Swapping side chains on a minibinder for a thioredoxin domain

The binder covers a patch of a thioredoxin domain-containing protein from Vibrionaceae, around the Cys-Pro-Pro-Cys motif where a loop runs into a helix. Neighbouring loops and helices complete the surface, which mixes nonpolar, polar and charged side chains.

Target sequence: MNKWTSFALVNVTLCLSFSITAKECTTPDGFTLESATYQLTELKSPVSLVNLWAVWCPPCLKELPALDSIANNENFSVETVHIGDNLPAIEQRFSKLGIHHLPKTIEPDMGAIHALGFQGLPATLVVINGETKFRYSGYIKQSPEVIQDWLTCLREEL

Starting binder, a 68-residue helical design: SDDIFDDETFEEFEQFLDNNPSAALFFMDDMYELALEAFADDDDEEANRRYAERMREVAERYLARLAQ

This is the structural model for those sequences.
């Protein structure tokens, strides 16, 4: 006398909730989170590296070629902003340094450096969707490739 | 010349200070230290140090004039 005991096949669909952990973009040494958020307008990309510089600033001039080498891309923009109204000198420096991809944007008021919470030049902000997220004071020690990979990572996380 | 730390750069700095004399406060310790730090491991370190020192001397002269 064979009675089939109906085993209810509990289809335990194991929903392996793979928590897809969002890729964390490792912040390069020297970049710090903003303590005071500023809104910047007229940026060309959702992720922008904004660099304040001047033609009389030796460490600024030293870092421009590295910034230029990463500026021509589709993932982020590099926005160099010259402190002081001197377009002829900007053009001469860009020609001497072989700069091809950086803007000649002018902020005529040096008070903008302090208004953004910097003490001097060069000064760098990383801006995401118009909001400042990271800053760097002084000459960026990290290689242009490290910066490029980081900003690309930040863009991909949007 | 390929030397971006030349007399022309100092002339532009002096012109900038002439138009913005209160800006000399930026070029005392903070900009000088940032310049020294930026070039500490550079093959041009000595030239860059002399450049930063010259910029500080110009800024000190302007601060002295503002105090008169």
């Amino acid at each position: 006398m064979n009675k089939w005991t109906s085993f209810a096949l509990v289809n335990v669909t194991l929903c392996l909730s793979f928590s897809i952990t969002a890729k964390e973009c490792t912040t390069p040494d020297g970049f710090t989170l903003e303590s005071a958020t500023y809104q910047l307008t007229e940026l060309k990309s959702p992720v922008s590296l904004v660099n304040l510089w001047a033609v009389w600033c030796p460490p600024c001039l030293k870092e421009l070629p590295a910034l230029d080498s990463i500026a021509n891309n589709e993932n982020f923009s590099v926005e160099t902003v010259h402190i002081g109204d001197n377009l002829p000198a900007i053009e001469q420096r860009f020609s001497k340094l072989g700069i091809h991809h950086l803007p000649k944007t002018i902020e005529p008021d040096m008070g903008a450096i302090h208004a953004l919470g910097f003490q001097g030049l060069p000064a760098t902000l990383v801006v995401i969707n118009g909001e400042t997220k990271f800053r760097y004071s002084g000459y960026i020690k990290q290689s242009p490739e490290v910066i490029q990979d980081w900003l690309t990572c930040l863009r991909e996380e949007l | 010349s390929d030397d971006i730390f030349d007399d022309e750069t100092f002339e532009e700095f002096e012109q900038f200070l002439d138009n913005n004399p209160s800006a000399a406060l930026f070029f005392m310790d903070d900009m000088y230290e940032l310049a020294l730090e930026a070039f500490a491991d550079d093959d041009d370190e000595e030239a860059n140090r002399r450049y930063a020192e010259r910029m500080r001397e110009v800024a000190e002269r302007y601060l002295a004039r503002l105090a008169q």

Every structure and binding outcome here comes from prediction, and none has been measured. The starting binder has no reliable predicted position on the target. Each step applies one or more swaps to the best design so far and is compared with that design.

Step 1. What E12D/F16Q/E37D does to predicted binding is leave it about the same. Two acidic side chains get shorter, one in each of the binder's first two helices, and an aromatic ring in helix 1 becomes a polar amide. The binder still finds no definite place on the target, so there are no contacts to interpret. The starting design stays.

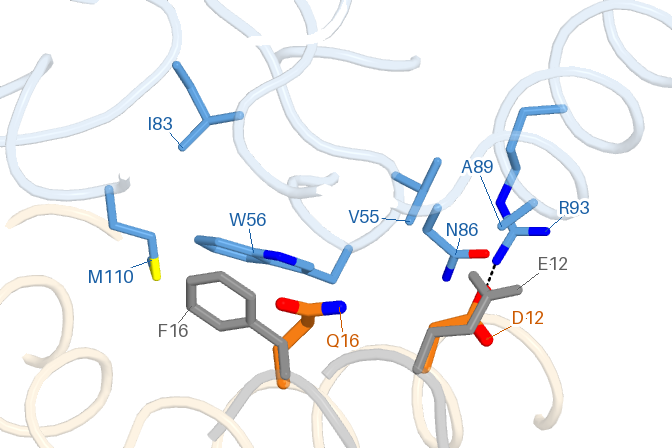
E12D and F16Q, with old side chains in gray, new ones in orange, and target residues including V55, W56, R93 and M110 in blue. Dashes in these pictures mark polar contacts in a single prediction; the description keeps to bonds found in a majority of the models.

Step 2. If the binder is given A35V, it will likely bind the target far better. It now settles into a defined position, with the new valine in helix 2 resting against target P58 and P59. Proline rings offer a nonpolar surface, and valine's extra methyl groups probably reach it where alanine falls short. A35V is carried forward.

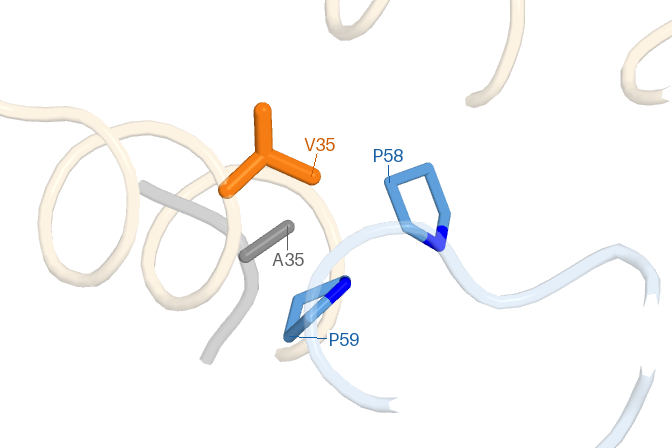
A35V beside target P58 and P59.

Step 3. The Y51F/V58T variant is predicted to associate with the target more readily than the best design so far. Both swaps lie in helix 3. Binder Y51 only grazes target P58, and neither F51 nor either residue at binder position 58 makes lasting contact. The gains appear elsewhere: binder D6 forms a salt bridge with target R93, binder N20 meets target M110, and binder M31 meets target W56. The effect may be indirect, through the way the helices sit together, and neither swap can be credited alone. Both are kept.

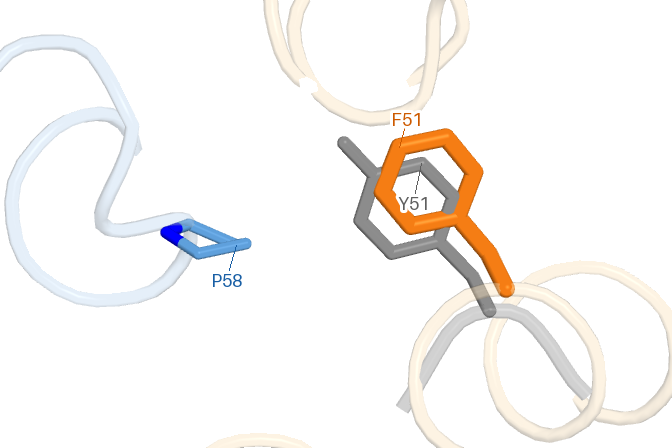
Y51F near target P58.

Step 4. With F16Y/L34P, the binder is likely far looser. In helix 1, F16 lies against target W56 and M110, whereas the tyrosine lies against W56 and L121. In helix 2, the proline keeps L34's contact with target P59 but loses G138. The whole binder shifts, and its I4 leaves target P58 and L61 for Q92 and R93. Proline may distort the helix, and the added hydroxyl may suit a nonpolar site poorly, but the two effects cannot be separated. The pair is dropped.

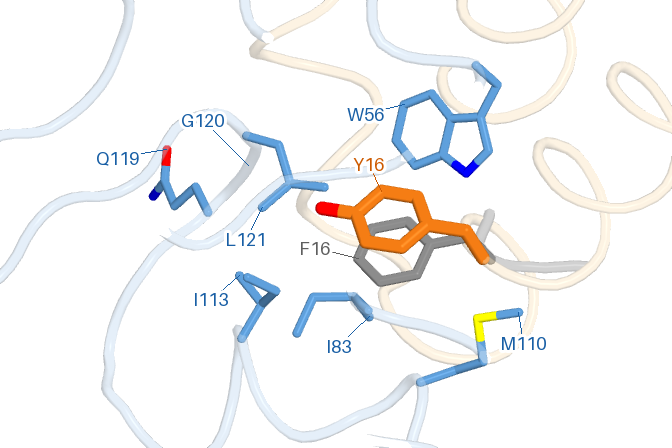
F16Y among target W56, M110 and L121, with the old binder laid onto the new pose.

Step 5. The modelled complex with the A64E variant holds about as tightly as that of the best design so far. This helix 3 position has no lasting contact with the target as alanine or as glutamate, which probably explains why the added charge matters little. The swap is not adopted.

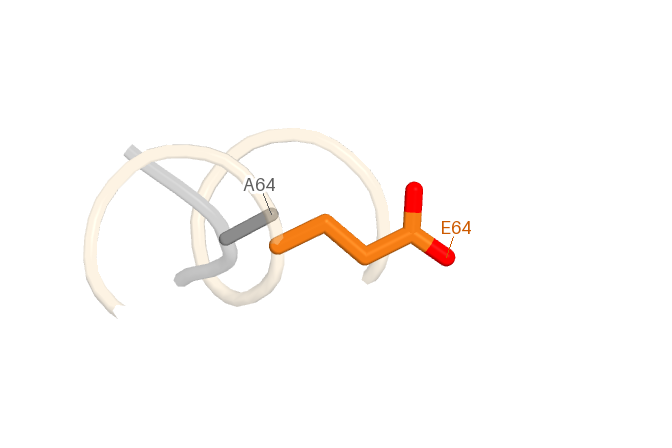
A64E, with no target residue near enough to draw.

Step 6. What F5W does to predicted binding is weaken it. F5, in the binder's N-terminal loop, rests on target P58, while the larger tryptophan lies against L61. The binder shifts, its D3 loses target K96, and its I4 moves from P58 and L61 to R93 and K96. The bigger ring seems unable to fit without displacing its neighbours. F5 stays.

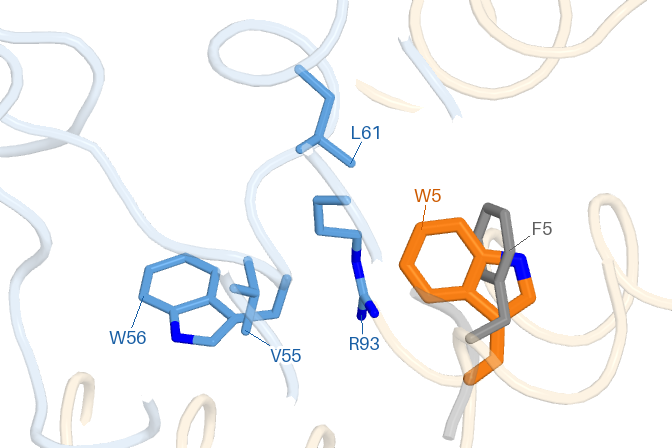
F5W near target W56, L61 and R93, with the old binder laid onto the new pose.

Step 7. Given E8Y/F39R, the binder will likely bind far worse. E8 in helix 1 trades a salt bridge with target K96 for a tyrosine hydrogen bond to N86. F39 in helix 2 lies against target P58 and K62, and the arginine retains only P58. The binder shifts, and its N-terminal loop loses contacts too. Removing an acid near one lysine and adding a positive charge near another could each contribute. Neither swap is kept.

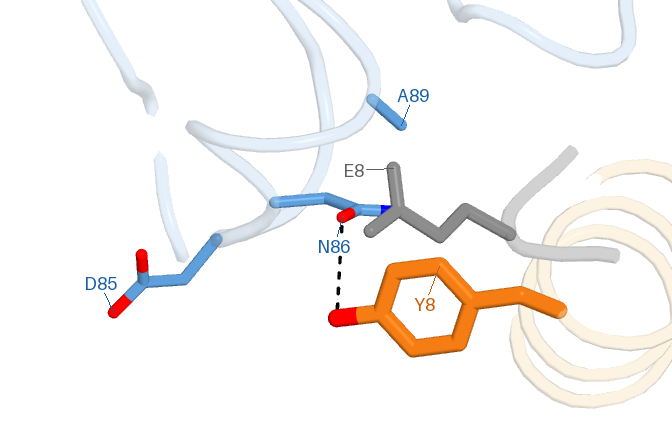
E8Y near target D85, N86 and A89, with the old binder laid onto the new pose.

Step 8. The F39I/M55T variant is expected to associate far less readily, and it no longer has a reliable position on the target. Binder F39 in helix 2 and M55 in helix 3 both touch target P58 in the best design so far. Their shorter, branched replacements may leave that proline poorly covered, or may loosen the binder's own core. Both are discarded.

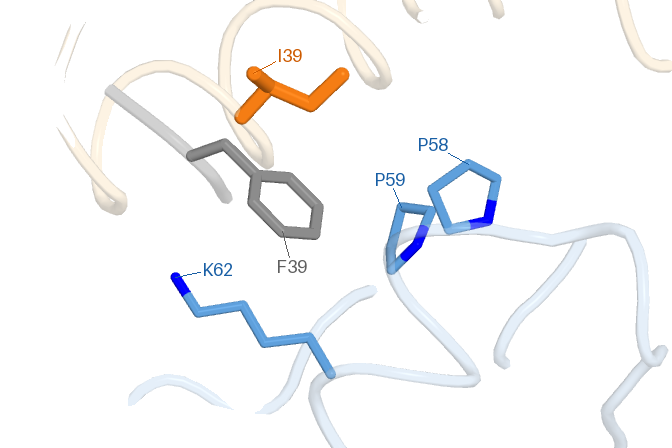
F39I beside target P58, P59 and K62, with the variant laid onto the earlier design's pose.

Step 9. L34E leaves the binder likely on par with the best design so far. The glutamate keeps the leucine's contacts with target P59 and G138 and adds a hydrogen bond to the backbone of Y139. That bond may just offset the cost of putting a charge at the interface. The position evidently tolerates a polar tip, but L34 stays.

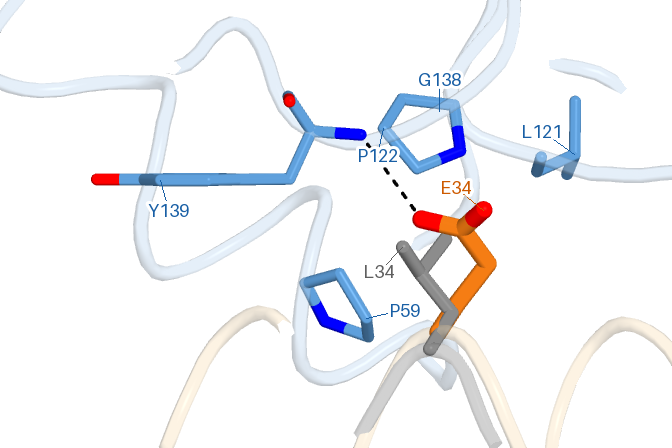
L34E among target P59, G138 and Y139.

Step 10. The complex with the D3L/I4Q/E37R variant is computed to be far less tight. In the N-terminal loop, L3 touches target K96 and L97 but lacks the backbone hydrogen bond that D3 makes to R93. Q4 keeps the isoleucine's contacts with target P58 and L61 but loses K62. In helix 2, the charge reversal breaks E37's salt bridge with target K141. Binder D6 and T9 also let go of target R93. Losing acids beside a basic surface is a plausible cause, though no single swap is isolated. All three are dropped.

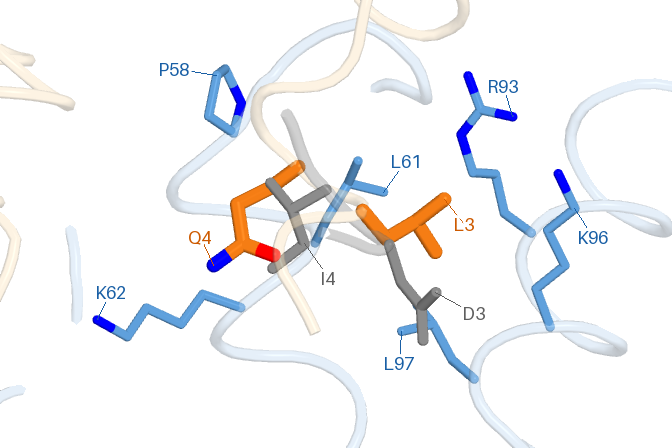
I4Q and D3L near target P58, L61, K62, R93 and K96.

Step 11. What D2P/E12D/L25P does to predicted binding is strengthen it. Neither binder position 2, in the N-terminal loop, nor position 25, in helix 2, has lasting target contact before or after. D12 stays against target V55 and exchanges the glutamate's hydrogen bond to N86 for a salt bridge with R93. Helix 2 gains contacts with target Q119 and G120, while a few others, including binder N20 with target M110, are lost. The salt bridge may help, and the prolines may stiffen the backbone, but the credit belongs to the set. E12D also appeared in step 1, in a binder with no settled position. All three swaps are carried forward.

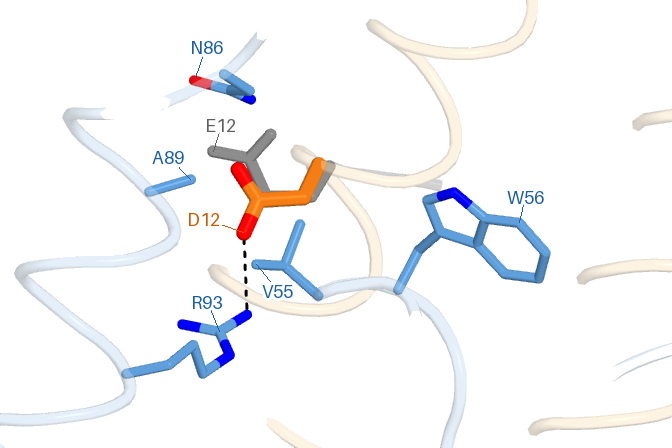
E12D among target V55, N86 and R93.

Step 12. If the binder is given D3E/T9L/A38Y, it will likely bind far worse. E3 loses the aspartate's contact with target K96. L9 in helix 1 touches target W56 and P58 but cannot make the threonine's hydrogen bond to R93. In helix 2, the small A38 sits by target P59, K62 and Y139, whereas the tyrosine reaches to G120, L121, S137 and G138 and hydrogen-bonds to the backbone of Q119 and G120. Binder I4 and D6 also lose contacts. The new interactions apparently fail to repay the old, and the set is dropped.

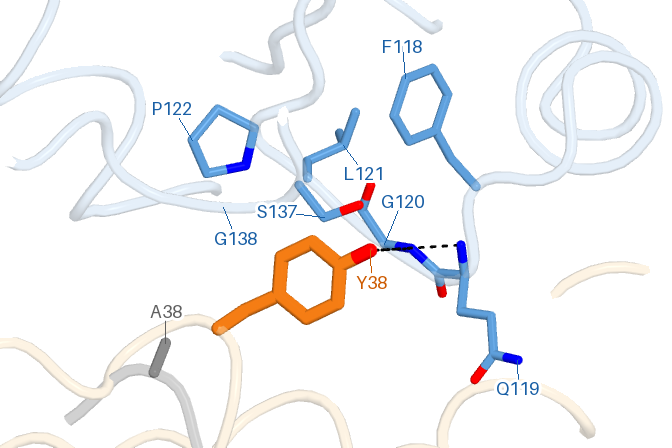
A38Y among target Q119, G120, L121 and G138, with the old binder laid onto the new pose.

Step 13. The D3G variant is predicted to associate far less readily. Glycine loses the contact with target K96, and farther away binder M31 and M55 both lose target W56. Because this swap comes alone, it shows that position 3 matters to the model. The aspartate may steady the loop beside the lysine through its shape as well as its charge, since glutamate also lost this contact in step 12. D3 stays.

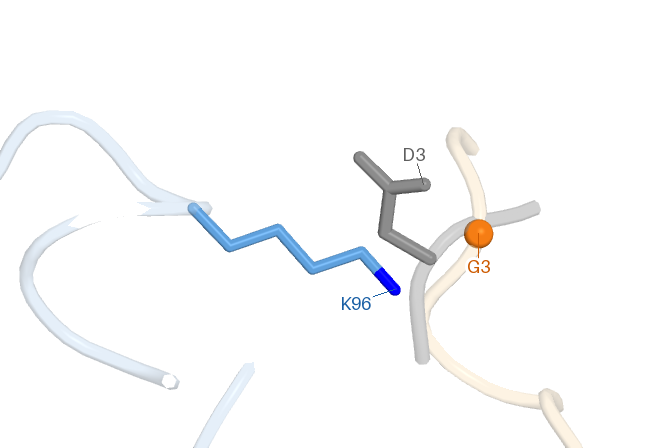
D3G near target K96.

Step 14. With F5A/F13M/L34V, the binder is likely far looser. A5 no longer reaches target P58. M13 in helix 1 still touches target W56, as the phenylalanine does, and V34 touches P59 where the leucine touches G120. Binder V35 also loses target P58. Thinner coverage of that proline is a reasonable explanation, though any of the three swaps may contribute. None is kept.

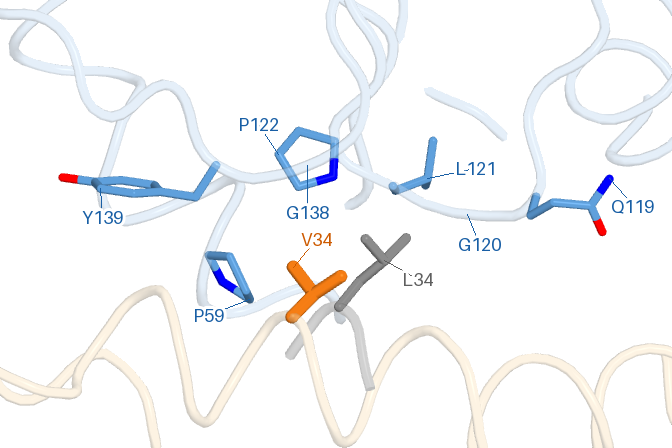
L34V near target P59, G120 and G138.

Step 15. The modelled complex with the D30N/D42G variant is far less tight, and the binder's placement becomes unreliable. D30 in helix 2 lies against target Q119, and D42, in the loop after that helix, forms a salt bridge with target K62. Both swaps remove a negative charge, and glycine may also make the loop more flexible. Their shares are unknown, and both aspartates stay.

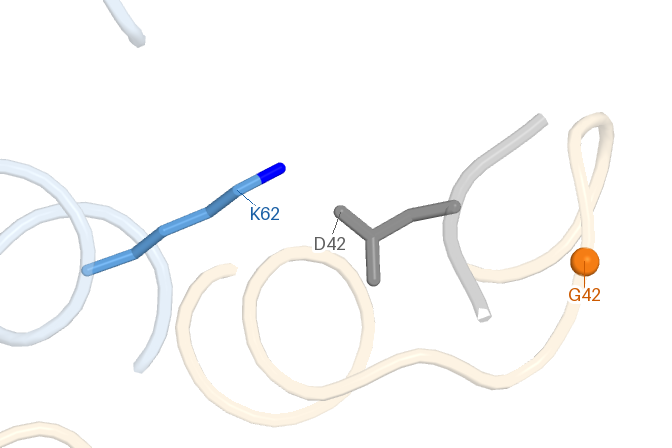
D42G near target K62, with the variant laid onto the earlier design's pose.

Step 16. What D3E/D12M/F27L does to predicted binding is weaken it greatly. None of the new residues holds a contact: position 3 loses target K96, position 12 loses V55 and the R93 salt bridge, and position 27 in helix 2 loses W56. The binder shifts, and its E8, A23 and D30 lose contacts as well. Charge pairing and aromatic packing suffer together, so the cause cannot be narrowed further. The set is dropped.

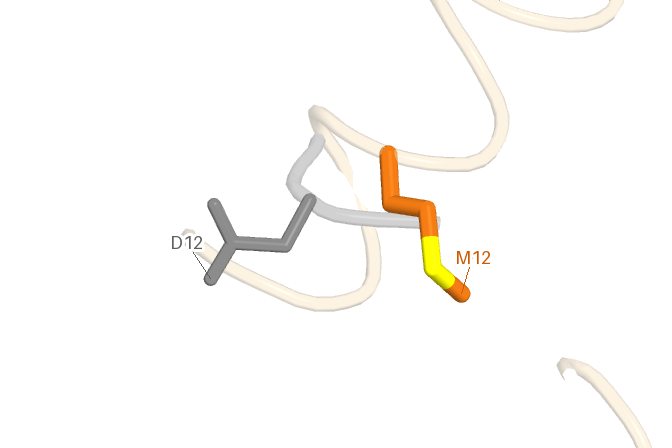
D12M, with the old binder laid onto the new pose and no target residue near enough to draw.

The best design overall comes from step 11 and carries D2P/E12D/L25P/A35V/Y51F/V58T. It has a confidently modelled interface and is predicted to bind far better than the start.

Final binder: SPDIFDDETFEDFEQFLDNNPSAAPFFMDDMYELVLEAFADDDDEEANRRFAERMRETAERYLARLAQ

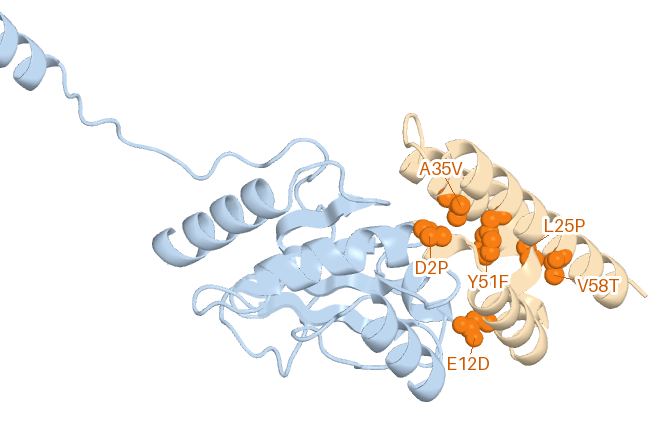
The whole final complex, with the target in pale blue, the binder in pale orange, and side chains that differ from the start as orange spheres.

For this target, the predictions favor a close nonpolar fit over W56, P58 and P59. Binder V35 on the prolines has the clearest support, and I4, F5, F39 and F51 surround it on target P58. Binder F13, F16, F27, M31 and M55 cover target W56, while F26 extends the interface toward target M110 and Q119.

Around that centre, the predictions favor acidic side chains facing the target's basic ones: binder D3, D6, E8 and D12 toward R93 and K96, and D42 toward K62, with binder T9 hydrogen-bonding to R93. Among these, only D3 is tested alone. Binder position 34 accepts leucine or glutamate, and position 64 accepts alanine or glutamate.

The clearest things to avoid are glycine at binder position 3 and tryptophan at position 5. Combined swaps also caution against removing interface acids, placing arginine near the target's lysines, shrinking the interface phenylalanines, enlarging A38 or putting proline at position 34.